User: The target is prefoldin subunit 2 from Pucciniales: MATPRPSNQELVQTVRSLREEIRTLDAKASQLDRDLEEYGVVMDTLKKAEPDRKCFRLVGGVLVGRTVKEILPGLEQQRSNIDEVLKSLASHYQKKSVELQEYQQKWNIKITTAPS
The starting nanobody, numbered sequentially along its chain, is: QVQLVESGGGSVQAGGSLRLSCVASGDISSISTMGWFRQAPGKEREGVAALRTAAGIVYYADSVKGRFTVSLDNAKNTVYLQMNSLKPEDTALYYCAARLYYRSSSDPYGDFDYWGQGTQVTVSA

Folding the sequences together gives this model.
Amino acid sequence: MATPRPSNQELVQTVRSLREEIRTLDAKASQLDRDLEEYGVVMDTLKKAEPDRKCFRLVGGVLVGRTVKEILPGLEQQRSNIDEVLKSLASHYQKKSVELQEYQQKWNIKITTAPS
Amino acid sequence: QVQLVESGGGSVQAGGSLRLSCVASGDISSISTMGWFRQAPGKEREGVAALRTAAGIVYYADSVKGRFTVSLDNAKNTVYLQMNSLKPEDTALYYCAARLYYRSSSDPYGDFDYWGQGTQVTVSA
């Protein structure tokens, strides 16, 4: 059964809502991507140090003194966890982008871009 | 497989305007970002503008903010770069680029997958 065309107000609100969700996903992913870059810098530095050298690691906001060889695996795990979250955010972004595109096609809605 | 074809380049005096076009064809449904880049002689290629197509967010290089505007025509699969108040420093070969599938990045100009052949813009004093 075909649905009647929503009002112009409903069309605008639905597009706005989908774009807001997409923008939120983009912002979350961008912050996590910056976090990954920071982990990479820290880990690259530590891999050049002697394995038994003492250093400090953040554990729940508390600095804990440990050797390089003791802390690297935990940092590697944290990087992997963030990468998994990023993949999930990218999937949700793609799904919402398809949803928006299908809605705009279904109701023949033109997209405009705003200048910065 | 995406093909990008730029047009609209040319010569203009300082203070003038040009509009560049980039027509995308092929498997374009997967494009997440369209970008404009430029390369002046003896310089590295630099990002000029990037459009996140689904989000509708446009990023501009500081050197072009307020002078350049990106727009998209979904029906024609064409992205435009309107260049106003052109300066001799804007002289460069301008490239259209596309990134497939969403990947977040702190650099809006990173990791583009497809590139056009470029269109020359020359701004005389």

Advisor: All structures and binding outcomes here are computed predictions, not measurements.

User: The first candidate puts valine in place of Leu51 and arginine in place of Tyr102. What happens?

Advisor: Leu51, in CDR2, rests against target Thr113. Tyr102, in CDR3, hydrogen-bonds to target Asp26 and contacts Ala29, Ala90 and Tyr93. The pair is predicted to be very damaging, leaving no reliable binding pose. Losing the aromatic contacts may matter, but the mutations' effects cannot be separated.

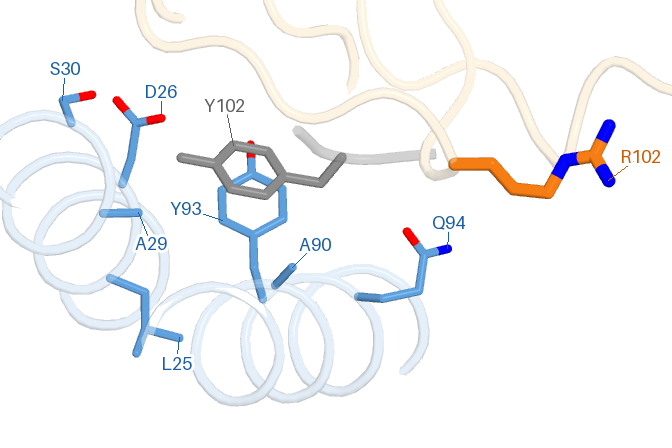
Arginine (orange) in place of Tyr102 (gray), overlaid on the earlier pose near target Asp26 and Tyr93 (blue). Dashes in these pictures mark polar contacts in a single prediction; some don't hold up in repeat predictions, and the text doesn't count them.

User: What about arginine in place of Ser104, a CDR3 residue touching target Ala29?

Advisor: It is predicted to weaken binding. No dependable pose emerges, so contacts cannot explain why.

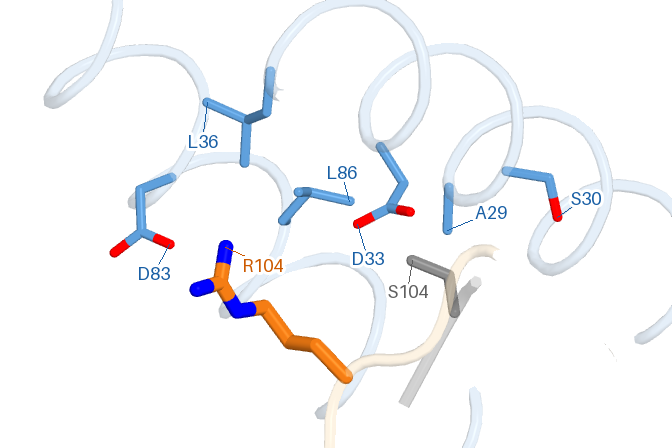
Arginine in place of Ser104, overlaid on the earlier pose near target Ala29 and Asp33.

User: And asparagine in place of that same Ser104?

Advisor: Predicted binding weakens, and the placement is uncertain. A polar amide may be a poor partner for the methyl group of target Ala29.

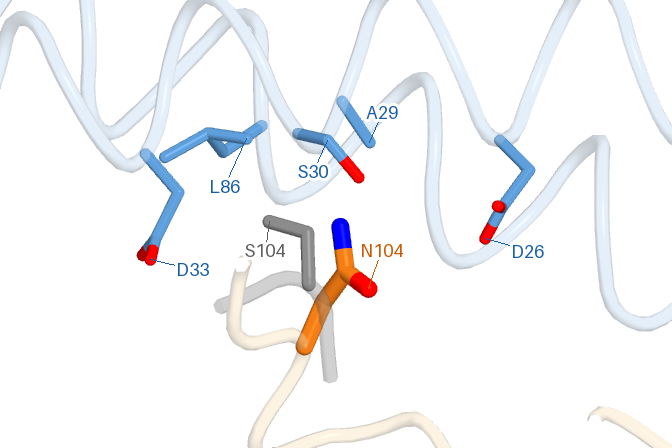
Asparagine in place of Ser104, near target Asp26, Ala29 and Leu86.

User: In CDR2, Ala55 has a backbone hydrogen bond to target Arg23. How does threonine in place of Ala55 fare?

Advisor: It is predicted to be severely damaging, with no convincing pose. Perhaps this close backbone approach leaves little room for a larger side chain.

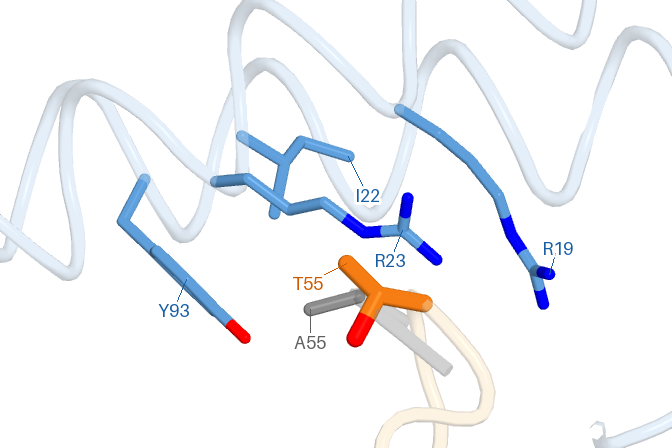
Threonine in place of Ala55, overlaid on the earlier pose near target Ile22 and Arg23.

User: Ser105, in CDR3, only grazes target Ser30 and Asp33. What does arginine in its place do?

Advisor: It is predicted to strengthen binding, and this becomes the working design. Arginine still only grazes those residues, though its charge may complement target Asp33. Elsewhere, binder Gly56 and Val58 gain backbone hydrogen bonds with target Ala114, and binder Ile57 meets target Ser116.

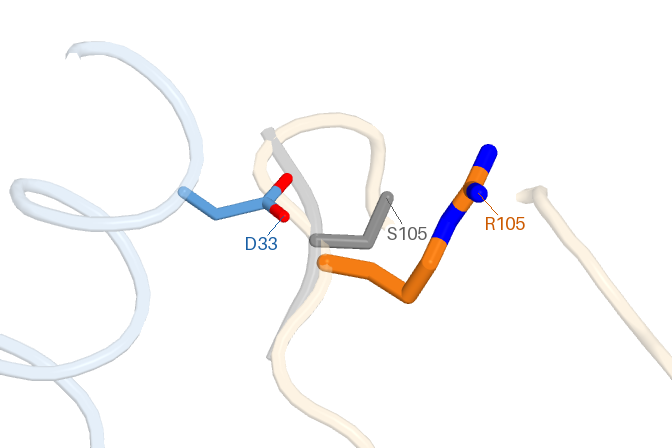
Arginine in place of Ser105, near target Asp33.

User: What follows from proline in place of Leu51, which lies against target Thr113?

Advisor: Binding is predicted to weaken sharply, with no settled pose. Proline restricts the backbone and lacks an amide hydrogen, so it may distort the start of CDR2.

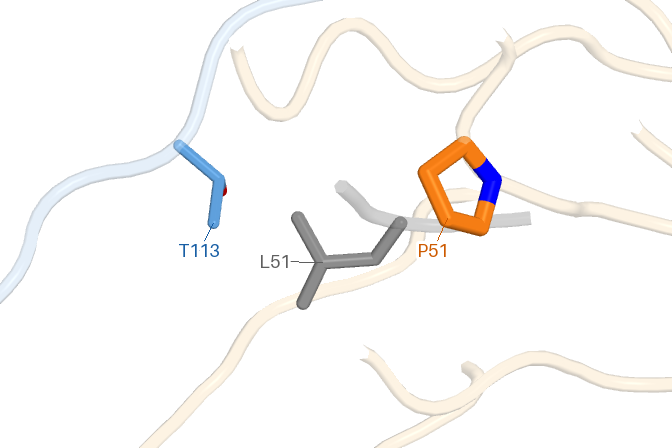
Proline in place of Leu51, overlaid on the earlier pose near target Thr113.

User: How about tyrosine in place of Ile57 with leucine in place of Tyr101?

Advisor: Ile57, in CDR2, contacts target Arg23 and Ser116, while Tyr101, in CDR3, brushes target Gln94. Together the mutations are predicted to be very damaging. Without a trustworthy pose, the cause stays unclear.

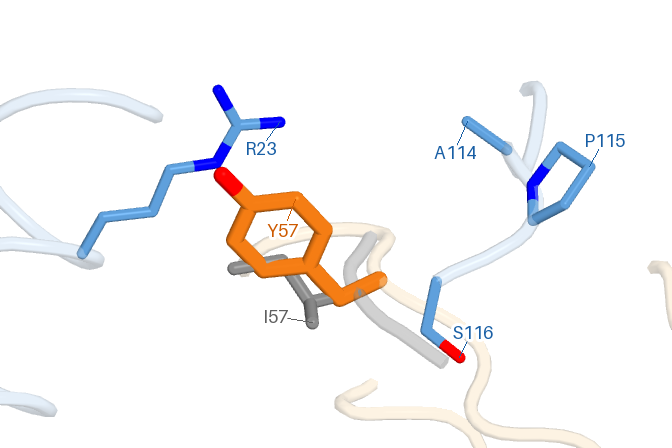
Tyrosine in place of Ile57, near target Arg23 and Ser116.

User: And glycine in place of Ser104, beside target Ala29?

Advisor: This is predicted to be tolerated, and the working design keeps serine. Glycine skims target Ala29, Asp33 and Leu86, while binder Ser106 trades its hydrogen bond to target Glu37 for contact with Ser30 and Asp33. The Ser104 side chain apparently contributes little.

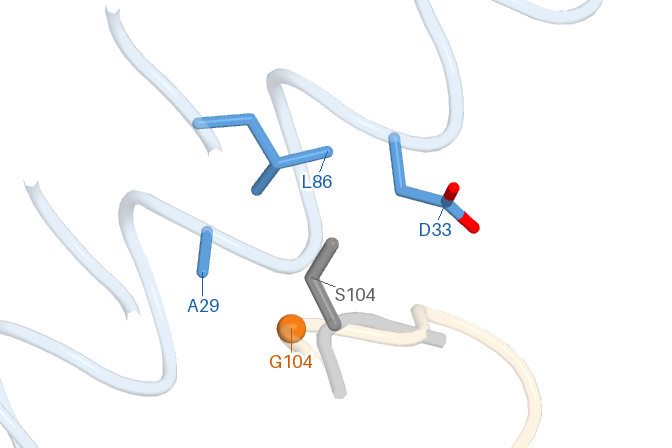
Glycine in place of Ser104, near target Ala29, Asp33 and Leu86.

User: What about alanine in place of Tyr102, whose ring sits among target Asp26, Ala29, Ala90 and Tyr93?

Advisor: A large loss of binding is predicted. Alanine holds no steady contact and the pose shifts: binder Tyr101 reaches target Tyr93 and Ser97, but the backbone bonds to target Ala114 disappear. The Tyr102 ring seems to anchor this design.

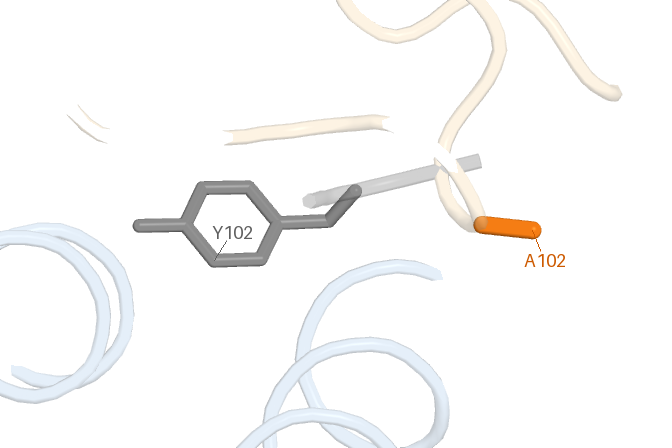
Alanine in place of Tyr102, with the earlier binder overlaid on the new pose.

User: Val58, in CDR2, touches target Thr113 and bonds through its backbone to Ala114 and Ser116. What does phenylalanine in its place do?

Advisor: It is predicted to be tolerated, but is not carried forward. The ring lies along target Thr113, Ala114 and Pro115, and new framework contacts form, while binder Gly56 loses its bond to target Ala114. Gains and losses plausibly cancel.

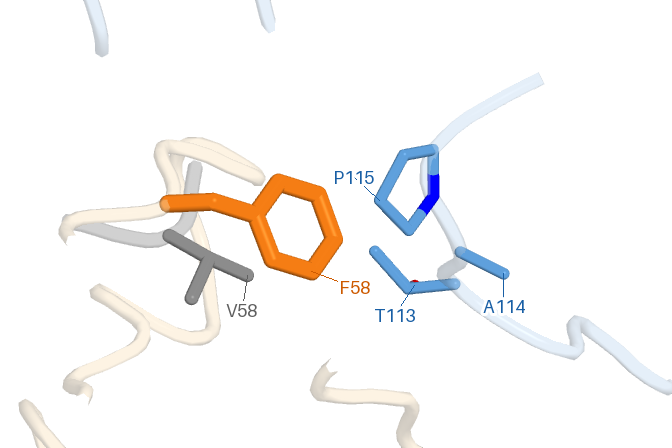
Phenylalanine in place of Val58, near target Thr113, Ala114 and Pro115.

User: How does tyrosine in place of Ser104, next to target Ala29, fare?

Advisor: It is predicted to be advantageous and joins the working design. Tyr104 hydrogen-bonds to the side chain and backbone of target Asp26 and lies against Ala29, Ser30, Asp33 and Tyr93. Binder Tyr101 gains contact with target Tyr93 and Ser97, while binder Tyr102 gives up its bond to Asp26. A rigid ring with a hydroxyl probably fills this site as arginine, asparagine and glycine cannot.

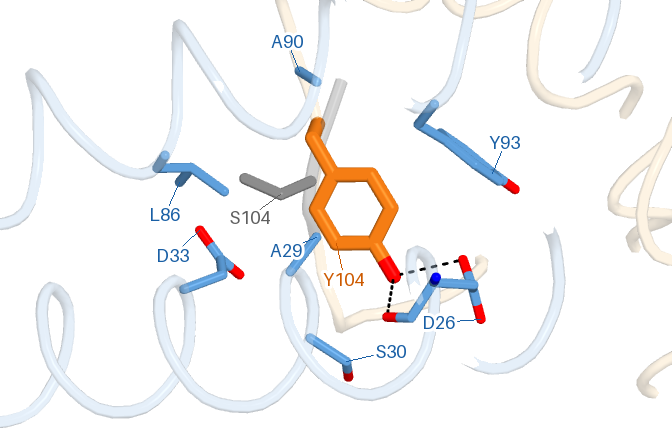
Tyrosine in place of Ser104, near target Asp26, Ala29 and Tyr93.

User: Ala54, in CDR2, touches target Ile22 and Ser97, with a backbone hydrogen bond to Arg19. What about tyrosine in its place?

Advisor: The mutation is predicted to weaken binding greatly. Tyrosine keeps the packing and hydrogen-bonds to target Gln101, but the Arg19 bond goes, and binder Tyr104 loses contact with target Asp33 and Tyr93. The added bulk may pry CDR3 away.

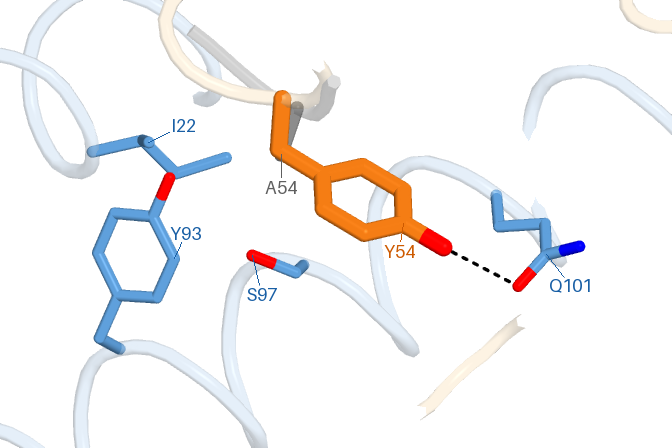
Tyrosine in place of Ala54, near target Ile22, Ser97 and Gln101.

User: And tryptophan in place of that Ala54, with asparagine in place of Tyr101?

Advisor: Tyr101 now contacts target Tyr93 and Gln94 and hydrogen-bonds to Ser97. This candidate is predicted to be very damaging and has no reliable pose. Crowding at position 54, loss of the Tyr101 ring, or both could be responsible.

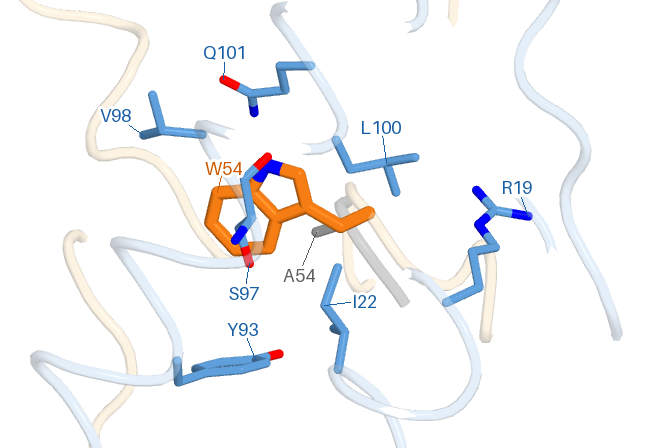
Tryptophan in place of Ala54, overlaid on the earlier pose near target Arg19, Ile22 and Ser97.

User: What about arginine in place of Ala55, whose backbone bonds to target Arg23?

Advisor: Predicted binding falls steeply, and no clear placement remains. As with threonine, size may be the problem, possibly compounded by repulsion from target Arg19 and Arg23.

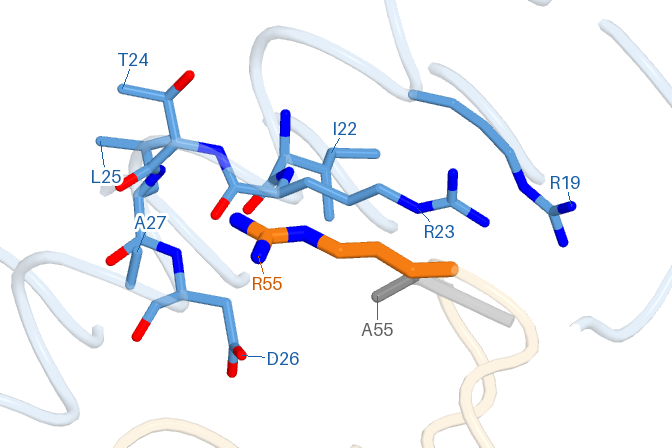
Arginine in place of Ala55, overlaid on the earlier pose near target Arg19 and Arg23.

User: What comes of leucine in place of Ser29 and leucine in place of Gly56?

Advisor: Ser29, in CDR1, has a backbone hydrogen bond to target Gln94. Gly56, in CDR2, lightly brushes target Arg19, Arg23, Thr113 and Ala114. The pair is predicted to strengthen binding, and both enter the working design. Leu29 meets target Gln101, while Leu56 rests against target Arg19 and Ile111 and bonds through its backbone to Arg23. Framework Asn74 gains a hydrogen bond to the backbone of target Ile111. Extra buried nonpolar surface may help, though neither leucine can be credited alone.

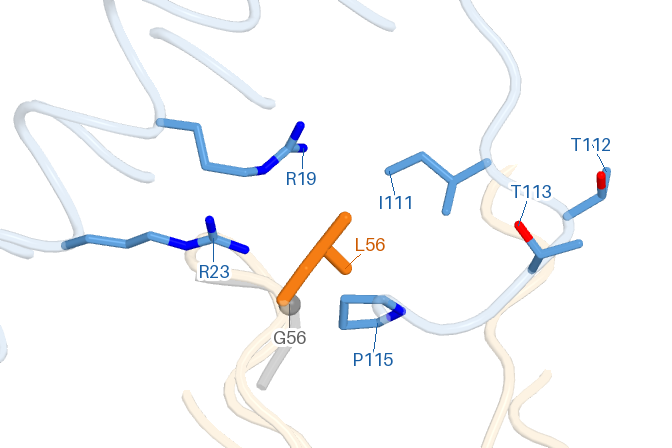
Leucine in place of Gly56, near target Arg19, Arg23 and Ile111.

User: How about serine in place of both Tyr104 and Arg105?

Advisor: Tyr104 spans target Asp26 to Asp33 and reaches Tyr93, while Arg105 grazes target Asp33. The reversion is predicted to be damaging. Ser104 touches only target Ala29, and Ser105 remains peripheral. Binder Tyr102 returns to target Asp26, but binder Tyr101 loses contacts, so the compensation appears incomplete.

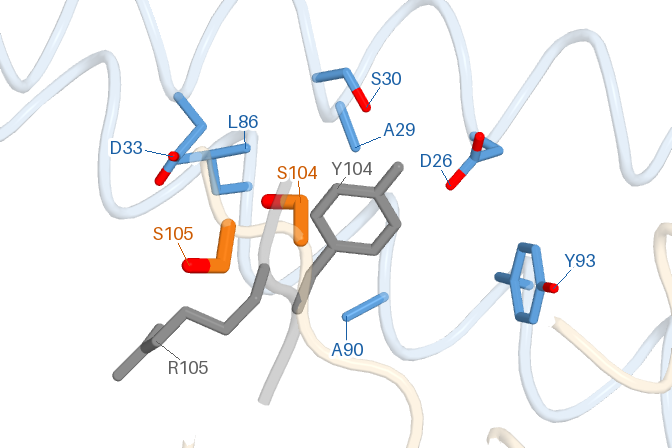
Serine in place of both Tyr104 and Arg105, near target Asp26, Ala29 and Asp33.

User: In the working design, Tyr102 has no lasting target contact. What does alanine in its place do now?

Advisor: It is predicted to be tolerated, though not adopted. Alanine just brushes target Gln94, and binder Tyr101 loses its hydrogen bond to target Ser97. Tyr104 has probably taken over the anchoring role, showing how a mutation's cost can depend on its neighbors.

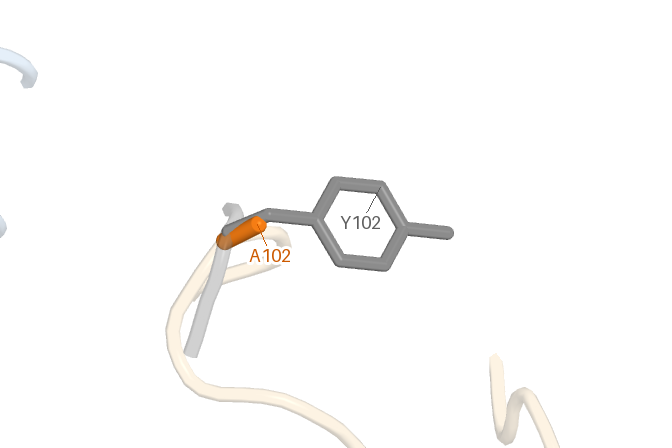
Alanine in place of Tyr102, with no target residue close enough to draw.

User: Which design comes out best, and what does this target want?

Advisor: The best design is: QVQLVESGGGSVQAGGSLRLSCVASGDILSISTMGWFRQAPGKEREGVAALRTAALIVYYADSVKGRFTVSLDNAKNTVYLQMNSLKPEDTALYYCAARLYYRYRSDPYGDFDYWGQGTQVTVSA

It carries leucine in place of Ser29 and Gly56, tyrosine in place of Ser104 and arginine in place of Ser105. It is predicted to bind far better than the start, with a confidently modelled interface.

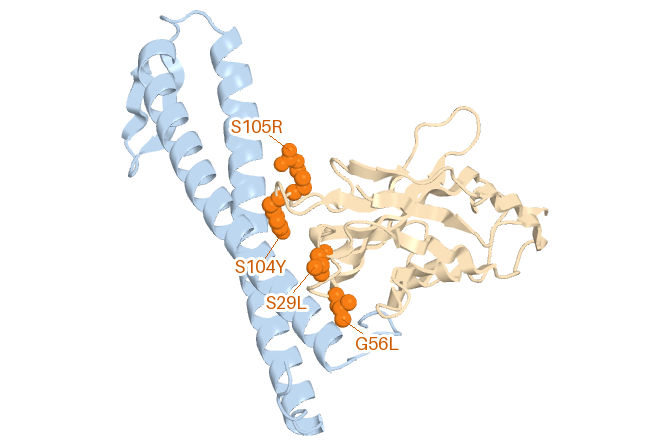
The final complex, with the target pale blue, the binder pale orange and mutated side chains as orange spheres.

The predictions favor a tyrosine anchor against target Asp26, Ala29 and Tyr93, best supplied from binder position 104. It is supported by binder Arg52, salt-bridged to target Asp26, and binder Tyr101, against target Tyr93 and Ser97. They also favor arginine at binder position 105, near target Asp33, and leucines at 29 and 56, taken together. Binder Val58 and framework residues around Asn74 hold the target's loop from Ile109 to Pro115.

Binder positions 54 and 55 fare best as small alanines, with their backbones bonded to target Arg19 and Arg23. The predictions disfavor bulk there, proline at 51, arginine or asparagine at 104, and removing the aromatic anchor without another ring to replace it.